# Shaping a minibinder against a pyridoxamine 5'-phosphate oxidase domain protein

The starting design is an 81-residue helical minibinder, and its target is a pyridoxamine 5'-phosphate oxidase N-terminal domain-containing protein.

Target sequence: MKDHVHKSGEKRHWRILNELPQDVLEAWCKPEKAINPVAIVATVDSDGYPRTAPFGSFRVVTPRLLRLISFRHHDTYKNLSRDGRVMVALVSPPDIAVSIRGHARIVREKMHTDERYAVVDIDVEEVKNDMVRTVAIESAITISAWEEFREWFNASLSEVEEM

Starting binder: GAKMTRKEIIEYASLLMIAFYFLYHGHATAEQLRKLLKDMRANYEKTKKTASKERREKFLKVIKMVEEKLKEVEEEEKRRQ

Structure prediction before any mutation:
């Protein structure tokens, strides 16, 4: 018996939207200071090839505005500084798999918590539903911070959430 | 006090995160590594009487790793000039 059937059993049939739909918002509007679930962000390398990186700092600010923390010497930051085109992959159980086309802007070049890190906003241009109907997603990328890094995460995420 | 302040704990964590990035994941210039070492040494001196033995030993180990990486990068940059 399938006792755990819920709203996701009412299948979504949209293909392309210009903002995050409600079910994605509900899944990805994270609790305060949460680093899970982790989003994957793709940027454009200097030779035009795609590069990806995971971001636990990812936040949904509005259905059309995303936010993350980036190390200022990271390949992702360098790429965004040169070319603001991004794709964000959001994958979460049981049935969320979306790709988000957007444009990145550096909105705080040096964080108050740690000047080596910046705050990046992504303006959402397109959301595509990549979820196939033949499977369920069992798990998403989840991480835990080692104890000695927990305060850095708490402080930096608080700064972003208070913006 | 007898303990690291919140600001010192955050800085300690930040310096380790950056060091791990330069050691294992990304390219770093000699200039970037020198700045990192300067900041790590300053933090170590400021906190050595308040930081736990475990934190001090980890920090010194990572400083040594960054010093060795710096030597490698300096030689590479010298050859490219």
């Amino acid at each position: 018996m399938k006792d755990h059937v819920h709203k996701s059993g009412e299948k979504r049939h949209w293909r392309i939207l210009n903002e995050l739909p409600q079910d994605v918002l509900e899944a990805w509007c994270k609790p305060e200071k949460a680093i899970n679930p982790v989003a994957i962000v793709a940027t454009v390398d200097s030779d035009g090839y795609p590069r990806t990186a995971p971001f636990g700092s990812f936040r949904v600010v509005t259905p059309r505005l995303l936010r993350l923390i980036s190390f200022r010497h990271h390949d992702t930051y360098k790429n965004l500084s040169r070319d603001g085109r991004v794709m964000v992959a959001l994958v979460s159980p049981p049935d969320i798999a979306v790709s988000i086309r957007g444009h990145a802007r550096i909105v705080r070049e040096k964080m108050h918590t740690d000047e080596r890190y910046a705050v990046v906003d992504i303006d959402v241009e397109e959301v595509k539903n990549d979820m196939v109907r033949t499977v369920a997603i069992e798990s998403a990328i989840t991480i835990s911070a080692w104890e000695e890094f927990r305060e850095w995460f708490n402080a930096s995420l608080s700064e972003v959430e208070e913006m | 006090g007898a303990k690291m302040t919140r600001k010192e704990i955050i800085e300690y964590a930040s310096l380790l995160m950056i060091a791990f990035y330069f050691l294992y994941h990304g390219h770093a210039t000699a200039e970037q590594l020198r700045k990192l070492l300067k900041d790590m040494r300053a933090n170590y001196e400021k906190t050595k009487k308040t930081a736990s033995k475990e934190r001090r030993e980890k920090f010194l180990k990572v400083i040594k790793m960054v010093e060795e990486k710096l030597k490698e990068v300096e030689e590479e940059e010298k050859r490219r000039q």

Helix 1 of the binder supplies most of the interface. Its Ile10, Ala13, Leu16 and Met17 lie against an aromatic patch formed by target Phe149 and Trp152. Its Ser14 hydrogen-bonds to target Asp114 and Arg116, while its Ile18, Tyr21 and Phe22 gather around target Phe71. Helices 2 and 3 add polar contacts.

Every structure here, like every gain, loss or tie, is computed rather than measured. Each trial makes a substitution in the current lead, the best design so far, which at first is the starting design.

## Trial 1: Arg6 to Ala

True or false: changing Arg6 to Ala is predicted to strengthen binding?

Prediction: False; binding gets weaker.

Arg6, early in binder helix 1, rests against target Glu151 and forms a salt bridge with it. Alanine is short and uncharged, and keeps no lasting contact with the target. Losing the charge pair probably explains the decline.

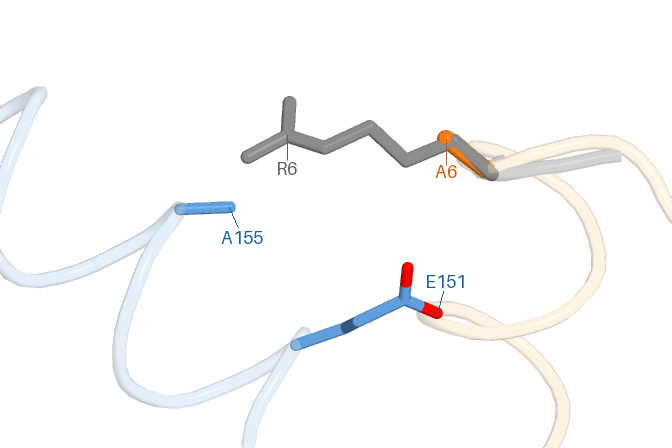
Binder Arg6 to Ala, with the old side chain in gray, the new one in orange, and target Glu151 and Ala155 in blue. The close-ups each come from a single predicted structure, whose polar contacts are dashed; the discussion ignores those that don't recur across predictions.

## Trial 2: Phe22 to Lys

In your opinion, does Phe22 to Lys push the modelled affinity up or down?

Prediction: Down, by a large margin.

On binder helix 1, Phe22 lies against the rings of target Phe71 and His73. Lysine only grazes the histidine, and a flexible, charged chain seems a poor replacement for an aromatic face. A new contact between binder Arg6 and target Ala155 does not compensate.

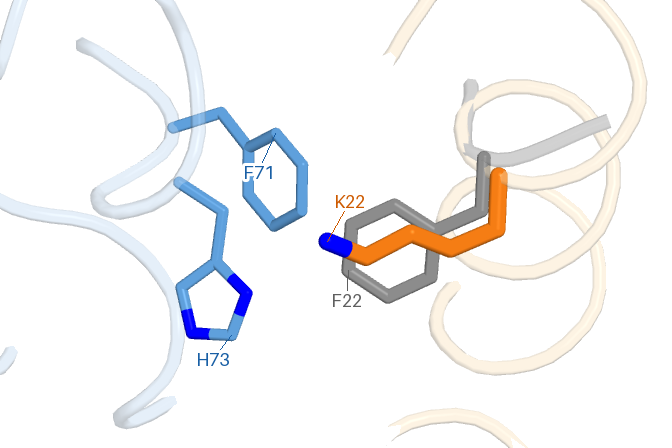
Binder Phe22 to Lys, beside target Phe71 and His73.

## Trial 3: Ile10 to Tyr

Would the Ile10 to Tyr variant be expected to bind less well than the current lead?

Prediction: Yes, far less well.

Binder Ile10, on helix 1, nestles against target Glu151 and Trp152. The tyrosine variant cannot be placed reliably on the target, so its contacts are unknown. The larger ring may not fit where isoleucine does.

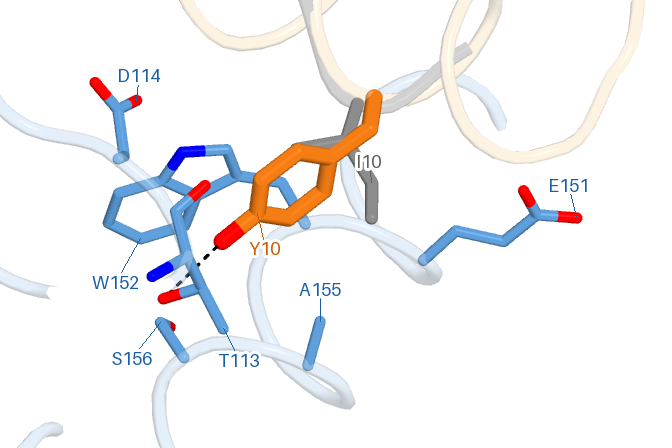
Binder Ile10 to Tyr, among target residues including Glu151, Trp152 and Ala155.

## Trial 4: Asp39 to Trp

If Asp39 to Trp goes into the binder, is the modelled complex more or less stable?

Prediction: Less stable.

From binder helix 2, Asp39 forms a salt bridge with target Arg116. Tryptophan leans on the same arginine but offers no negative charge, which suggests that charge pairing is worth more here than added surface.

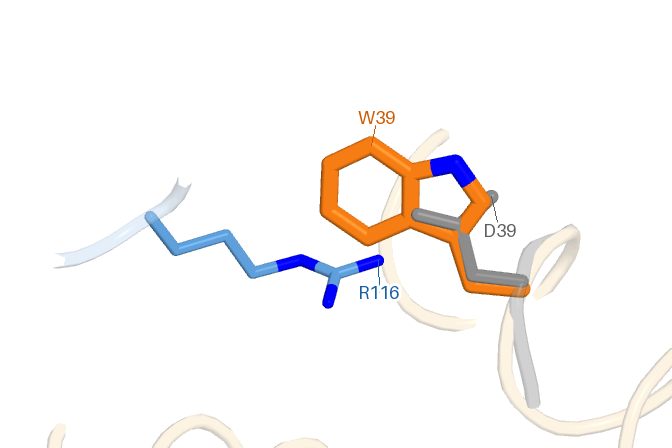
Binder Asp39 to Trp, beside target Arg116.

## Trial 5: Ile18 to Ala

Is the Ile18 to Ala variant an improvement over the current lead in predicted binding?

Prediction: Yes, an improvement.

Ile18, on binder helix 1, touches target Phe71 and Arg116. Alanine keeps only the phenylalanine contact, and the salt bridge from binder Glu11 to target Arg116 also disappears. These losses do not explain the gain, though a smaller side chain may ease crowding, and alanine suits helices well. Ala18 is carried forward in the new lead.

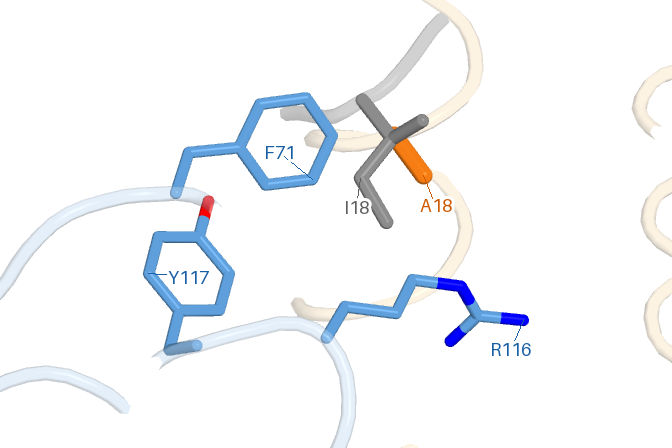
Binder Ile18 to Ala, with target Phe71, Arg116 and Tyr117.

## Trial 6: Ala13 to Asn

True or false: Ala13 to Asn strengthens computed binding to the target?

Prediction: False; binding weakens.

Binder Ala13 faces target Phe149 from helix 1. Asparagine keeps that contact, reaches target Trp152 and hydrogen-bonds to the backbone of target Glu148. The added contacts do not account for the decline; burying a polar amide against aromatic rings may cost more than the hydrogen bond returns.

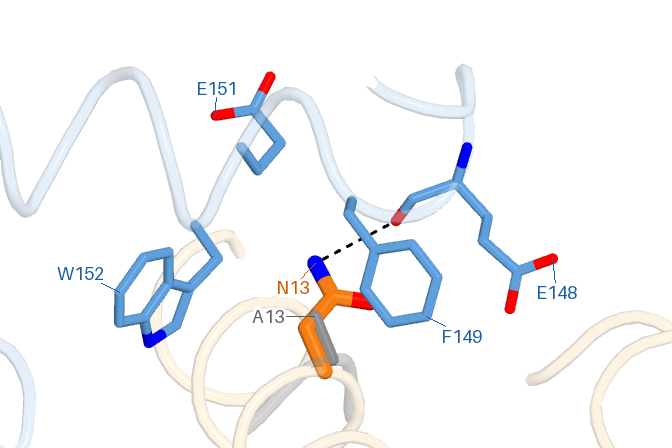
Binder Ala13 to Asn, with target Glu148, Phe149, Glu151 and Trp152.

## Trial 7: Met17 to His

Which way do you think Met17 to His moves the predicted affinity, up or down?

Prediction: Down.

In the current lead, Met17 extends from helix 1 to target Tyr117, Phe149 and Trp152. Histidine stays against the tyrosine and hydrogen-bonds to it, but loses the other rings. A flexible, nonpolar chain appears better able to span this aromatic cluster.

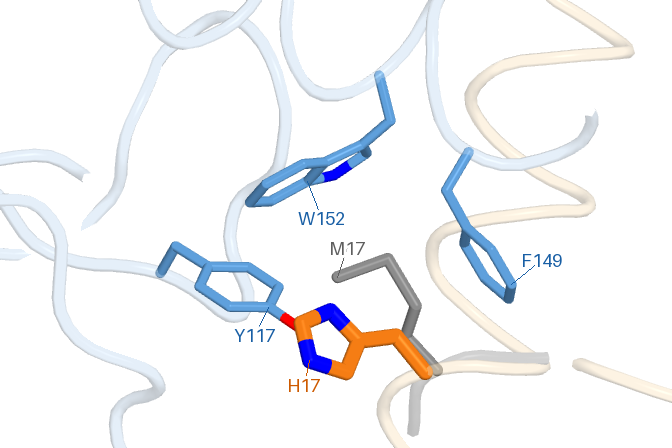
Binder Met17 to His, with target Tyr117, Phe149 and Trp152.

## Trial 8: Ala18 to Gly

Is the Ala18 to Gly variant expected to bind less well than the current lead?

Prediction: Yes, less well.

The methyl group of binder Ala18 sits against target Phe71, which glycine hardly reaches. Glycine may also loosen helix 1. With both isoleucine and glycine trailing alanine, this position seems to favor a small side chain over a bulky one or none.

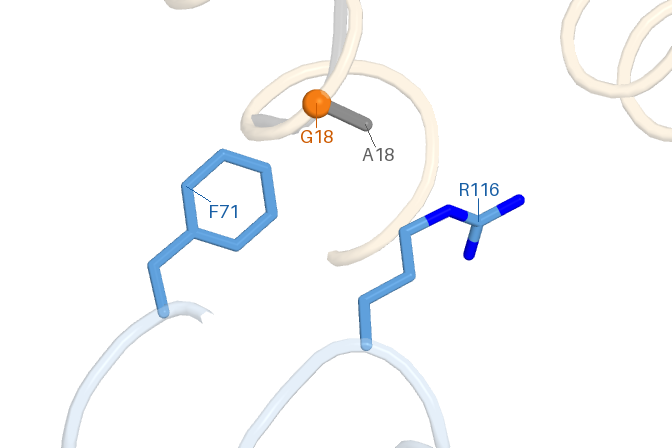
Binder Ala18 to Gly, beside target Phe71 and Arg116.

## Trial 9: Ile10 to Ala

With Ile10 to Ala in the binder, would the computed complex be more or less stable?

Prediction: Much less stable.

Ile10 of the current lead contacts target Glu151, Trp152 and Ala155, whereas alanine reaches only the tryptophan, probably leaving a gap. Together with the tyrosine result, this points to a site suited to a medium-sized hydrophobic side chain.

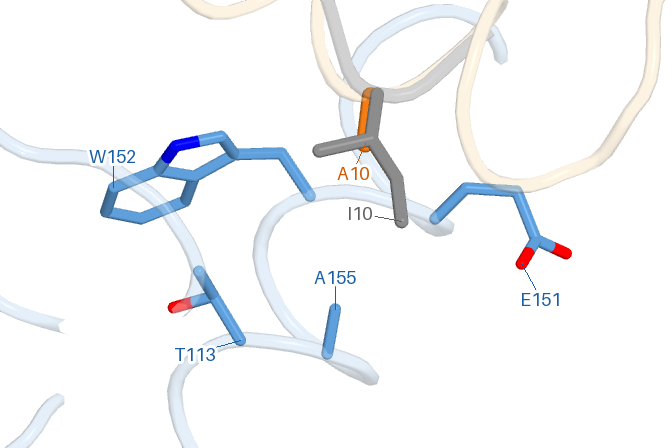
Binder Ile10 to Ala, with target Thr113, Glu151, Trp152 and Ala155.

## Trial 10: Met17 to Val

Does Met17 to Val improve on the current lead's predicted binding?

Prediction: No, it is a large step backward.

Valine keeps methionine's contact with target Phe149 but loses target Tyr117 and Trp152. Elsewhere, binder Ile10 parts from target Ala155, and binder Tyr21 no longer touches target His73 or hydrogen-bonds to its backbone. Being hydrophobic is apparently not enough: valine, like histidine, lacks methionine's reach, and here the helix may settle differently.

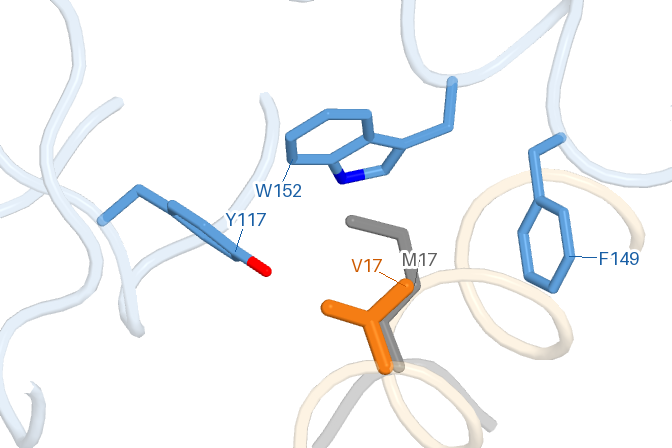
Binder Met17 to Val, with target Tyr117, Phe149 and Trp152.

## Trial 11: Met4 to Leu

True or false: Met4 to Leu is expected to strengthen binding?

Prediction: False; binding is essentially unchanged.

Binder position 4 lies in the loop before helix 1. Neither methionine nor leucine engages the target consistently, so this conservative exchange probably has little to act on. The lead keeps Met4.

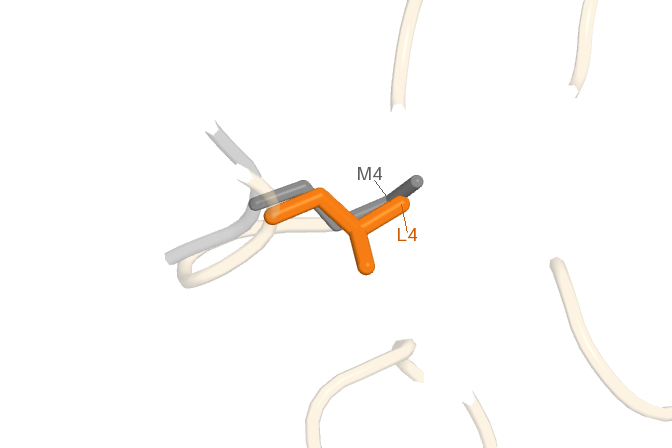
Binder Met4 to Leu, with no target residue close enough to draw.

## Trial 12: Met65 to Glu

Would you say Met65 to Glu pushes the computed affinity up or down?

Prediction: Neither direction, it seems.

This substitution adds a negative charge to binder helix 3, but neither side chain has a steady partner on the target. That likely explains why so different a residue is tolerated. Met65 stays.

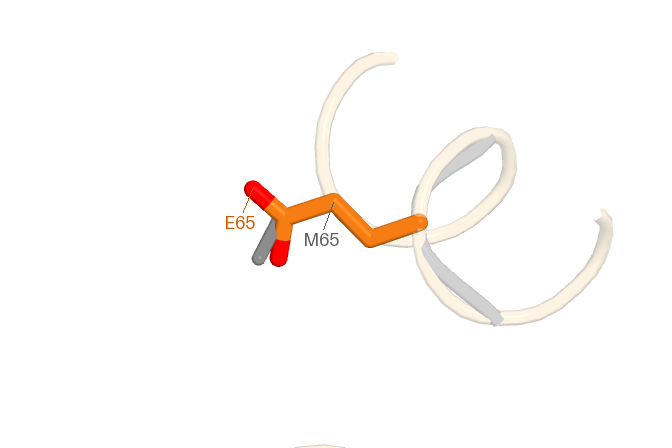
Binder Met65 to Glu, with no target residue near enough to show.

## Trial 13: Leu15 to Asn

Would the Leu15 to Asn variant be predicted to bind less well than the current lead?

Prediction: No, it would bind better.

Leu15, on binder helix 1, merely brushes target Arg116. Asparagine hydrogen-bonds to that arginine, and neighboring binder Ser14 gains a backbone hydrogen bond to it. An amide can accept a hydrogen bond where leucine cannot, and the richer polar network plausibly explains the gain. Asn15 joins Ala18 in the lead.

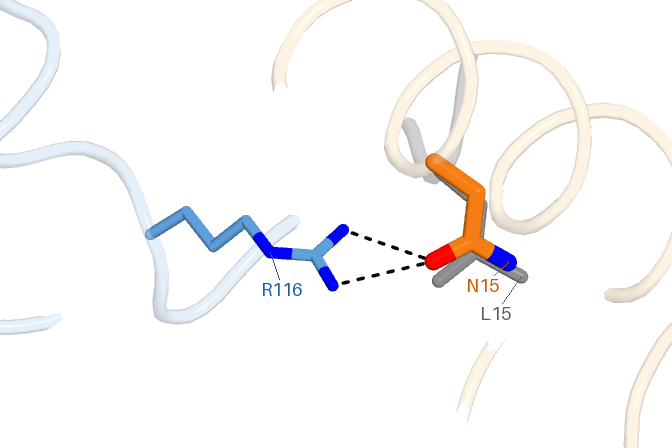
Binder Leu15 to Asn, beside target Arg116.

## Trial 14: Lys35 to Glu

If Lys35 to Glu goes into the binder, is the predicted complex more or less stable?

Prediction: About equally stable.

The charge reverses at this position on binder helix 2, yet neither lysine nor glutamate holds a contact with the target. Without a partner, the sign of the charge seems to matter little. The lead retains Lys35.

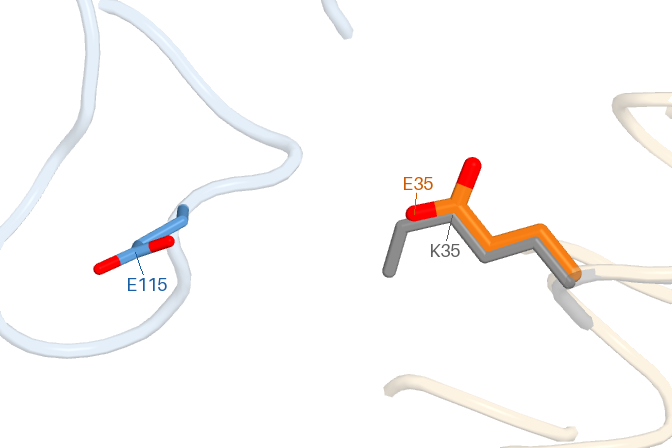
Binder Lys35 to Glu, with target Glu115.

## Trial 15: Gln32 to Asn

Is the Gln32 to Asn variant an improvement over the current lead in modelled binding?

Prediction: No, it is on par.

Gln32 reaches from binder helix 2 to hydrogen-bond with target His73. The shorter asparagine only skims that residue, so the bond apparently contributes little. Gln32 remains.

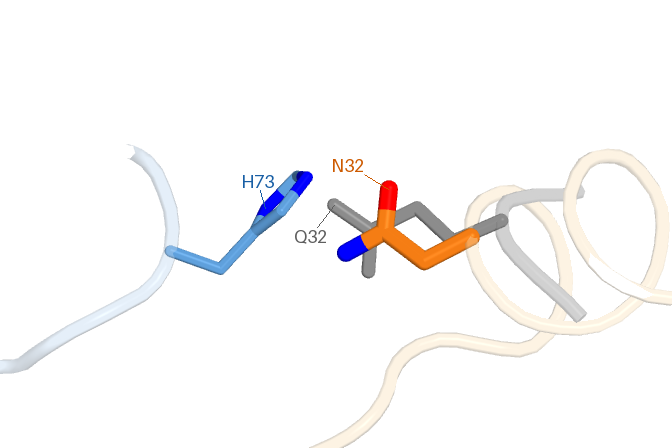
Binder Gln32 to Asn, beside target His73.

## Trial 16: Ile10 to Tyr

True or false: with Asn15 and Ala18 now in the binder, Ile10 to Tyr strengthens predicted binding?

Prediction: False; binding gets far weaker.

Tyrosine touches target Glu151 and Ala155, as isoleucine does, but loses target Trp152. Alanine keeps only that tryptophan and also fares badly, so isoleucine's advantage probably lies in fitting the whole site.

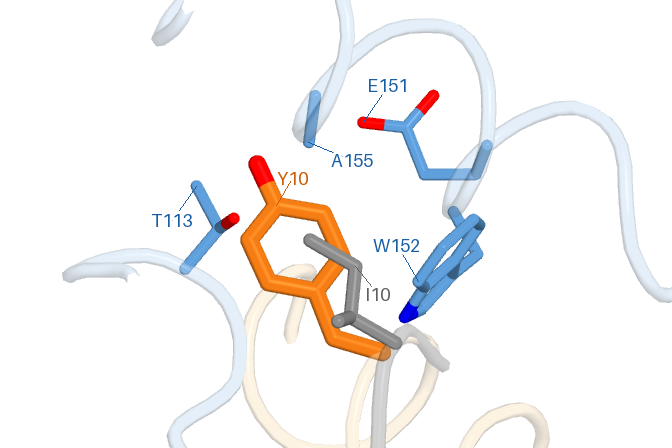
Binder Ile10 to Tyr, with target Thr113, Glu151, Trp152 and Ala155.

## The resulting design

The best design overall carries Ile18 to Ala and Leu15 to Asn. It is predicted to bind far better than the starting design, with a confidently modelled interface.

Final binder: GAKMTRKEIIEYASNLMAAFYFLYHGHATAEQLRKLLKDMRANYEKTKKTASKERREKFLKVIKMVEEKLKEVEEEEKRRQ

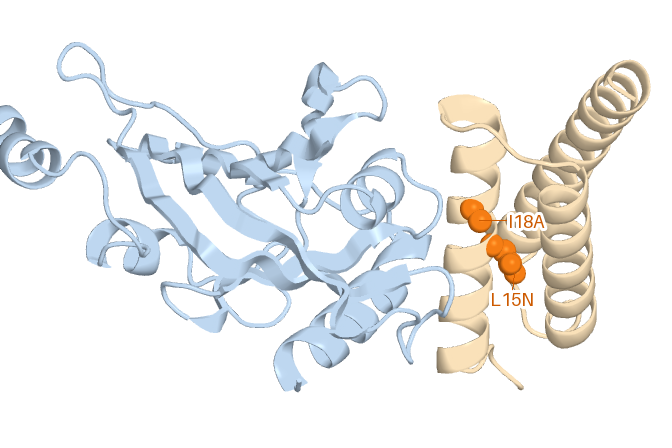
The whole final complex, with the target in pale blue, the binder in pale orange, and the substituted Asn15 and Ala18 side chains as orange spheres.

## What this target wants from a binder

The predictions favor an interface carried by binder helix 1, with closely fitted nonpolar side chains. Binder position 10 suits a medium, branched residue such as isoleucine against target Glu151, Trp152 and Ala155. Position 17 suits a long, flexible methionine spanning target Tyr117, Phe149 and Trp152. Position 22 favors an aromatic ring by target His73, and positions 13 and 18 do best with a small alanine.

Around the target's charged residues, the predictions favor polar partners: binder Asn15 and Asp39 for target Arg116, and binder Arg6 for target Glu151. Binder Ser14 and Tyr21 also form hydrogen bonds across the interface, though no trial tests them, while the substitutions at binder positions 4, 32, 35 and 65 make little difference.

On the binder, the predictions argue against a much larger or smaller residue at 10, a shorter one at 17, a polar amide at 13, bulk or glycine at 18, lysine at 22, and giving up the salt bridges at 6 and 39.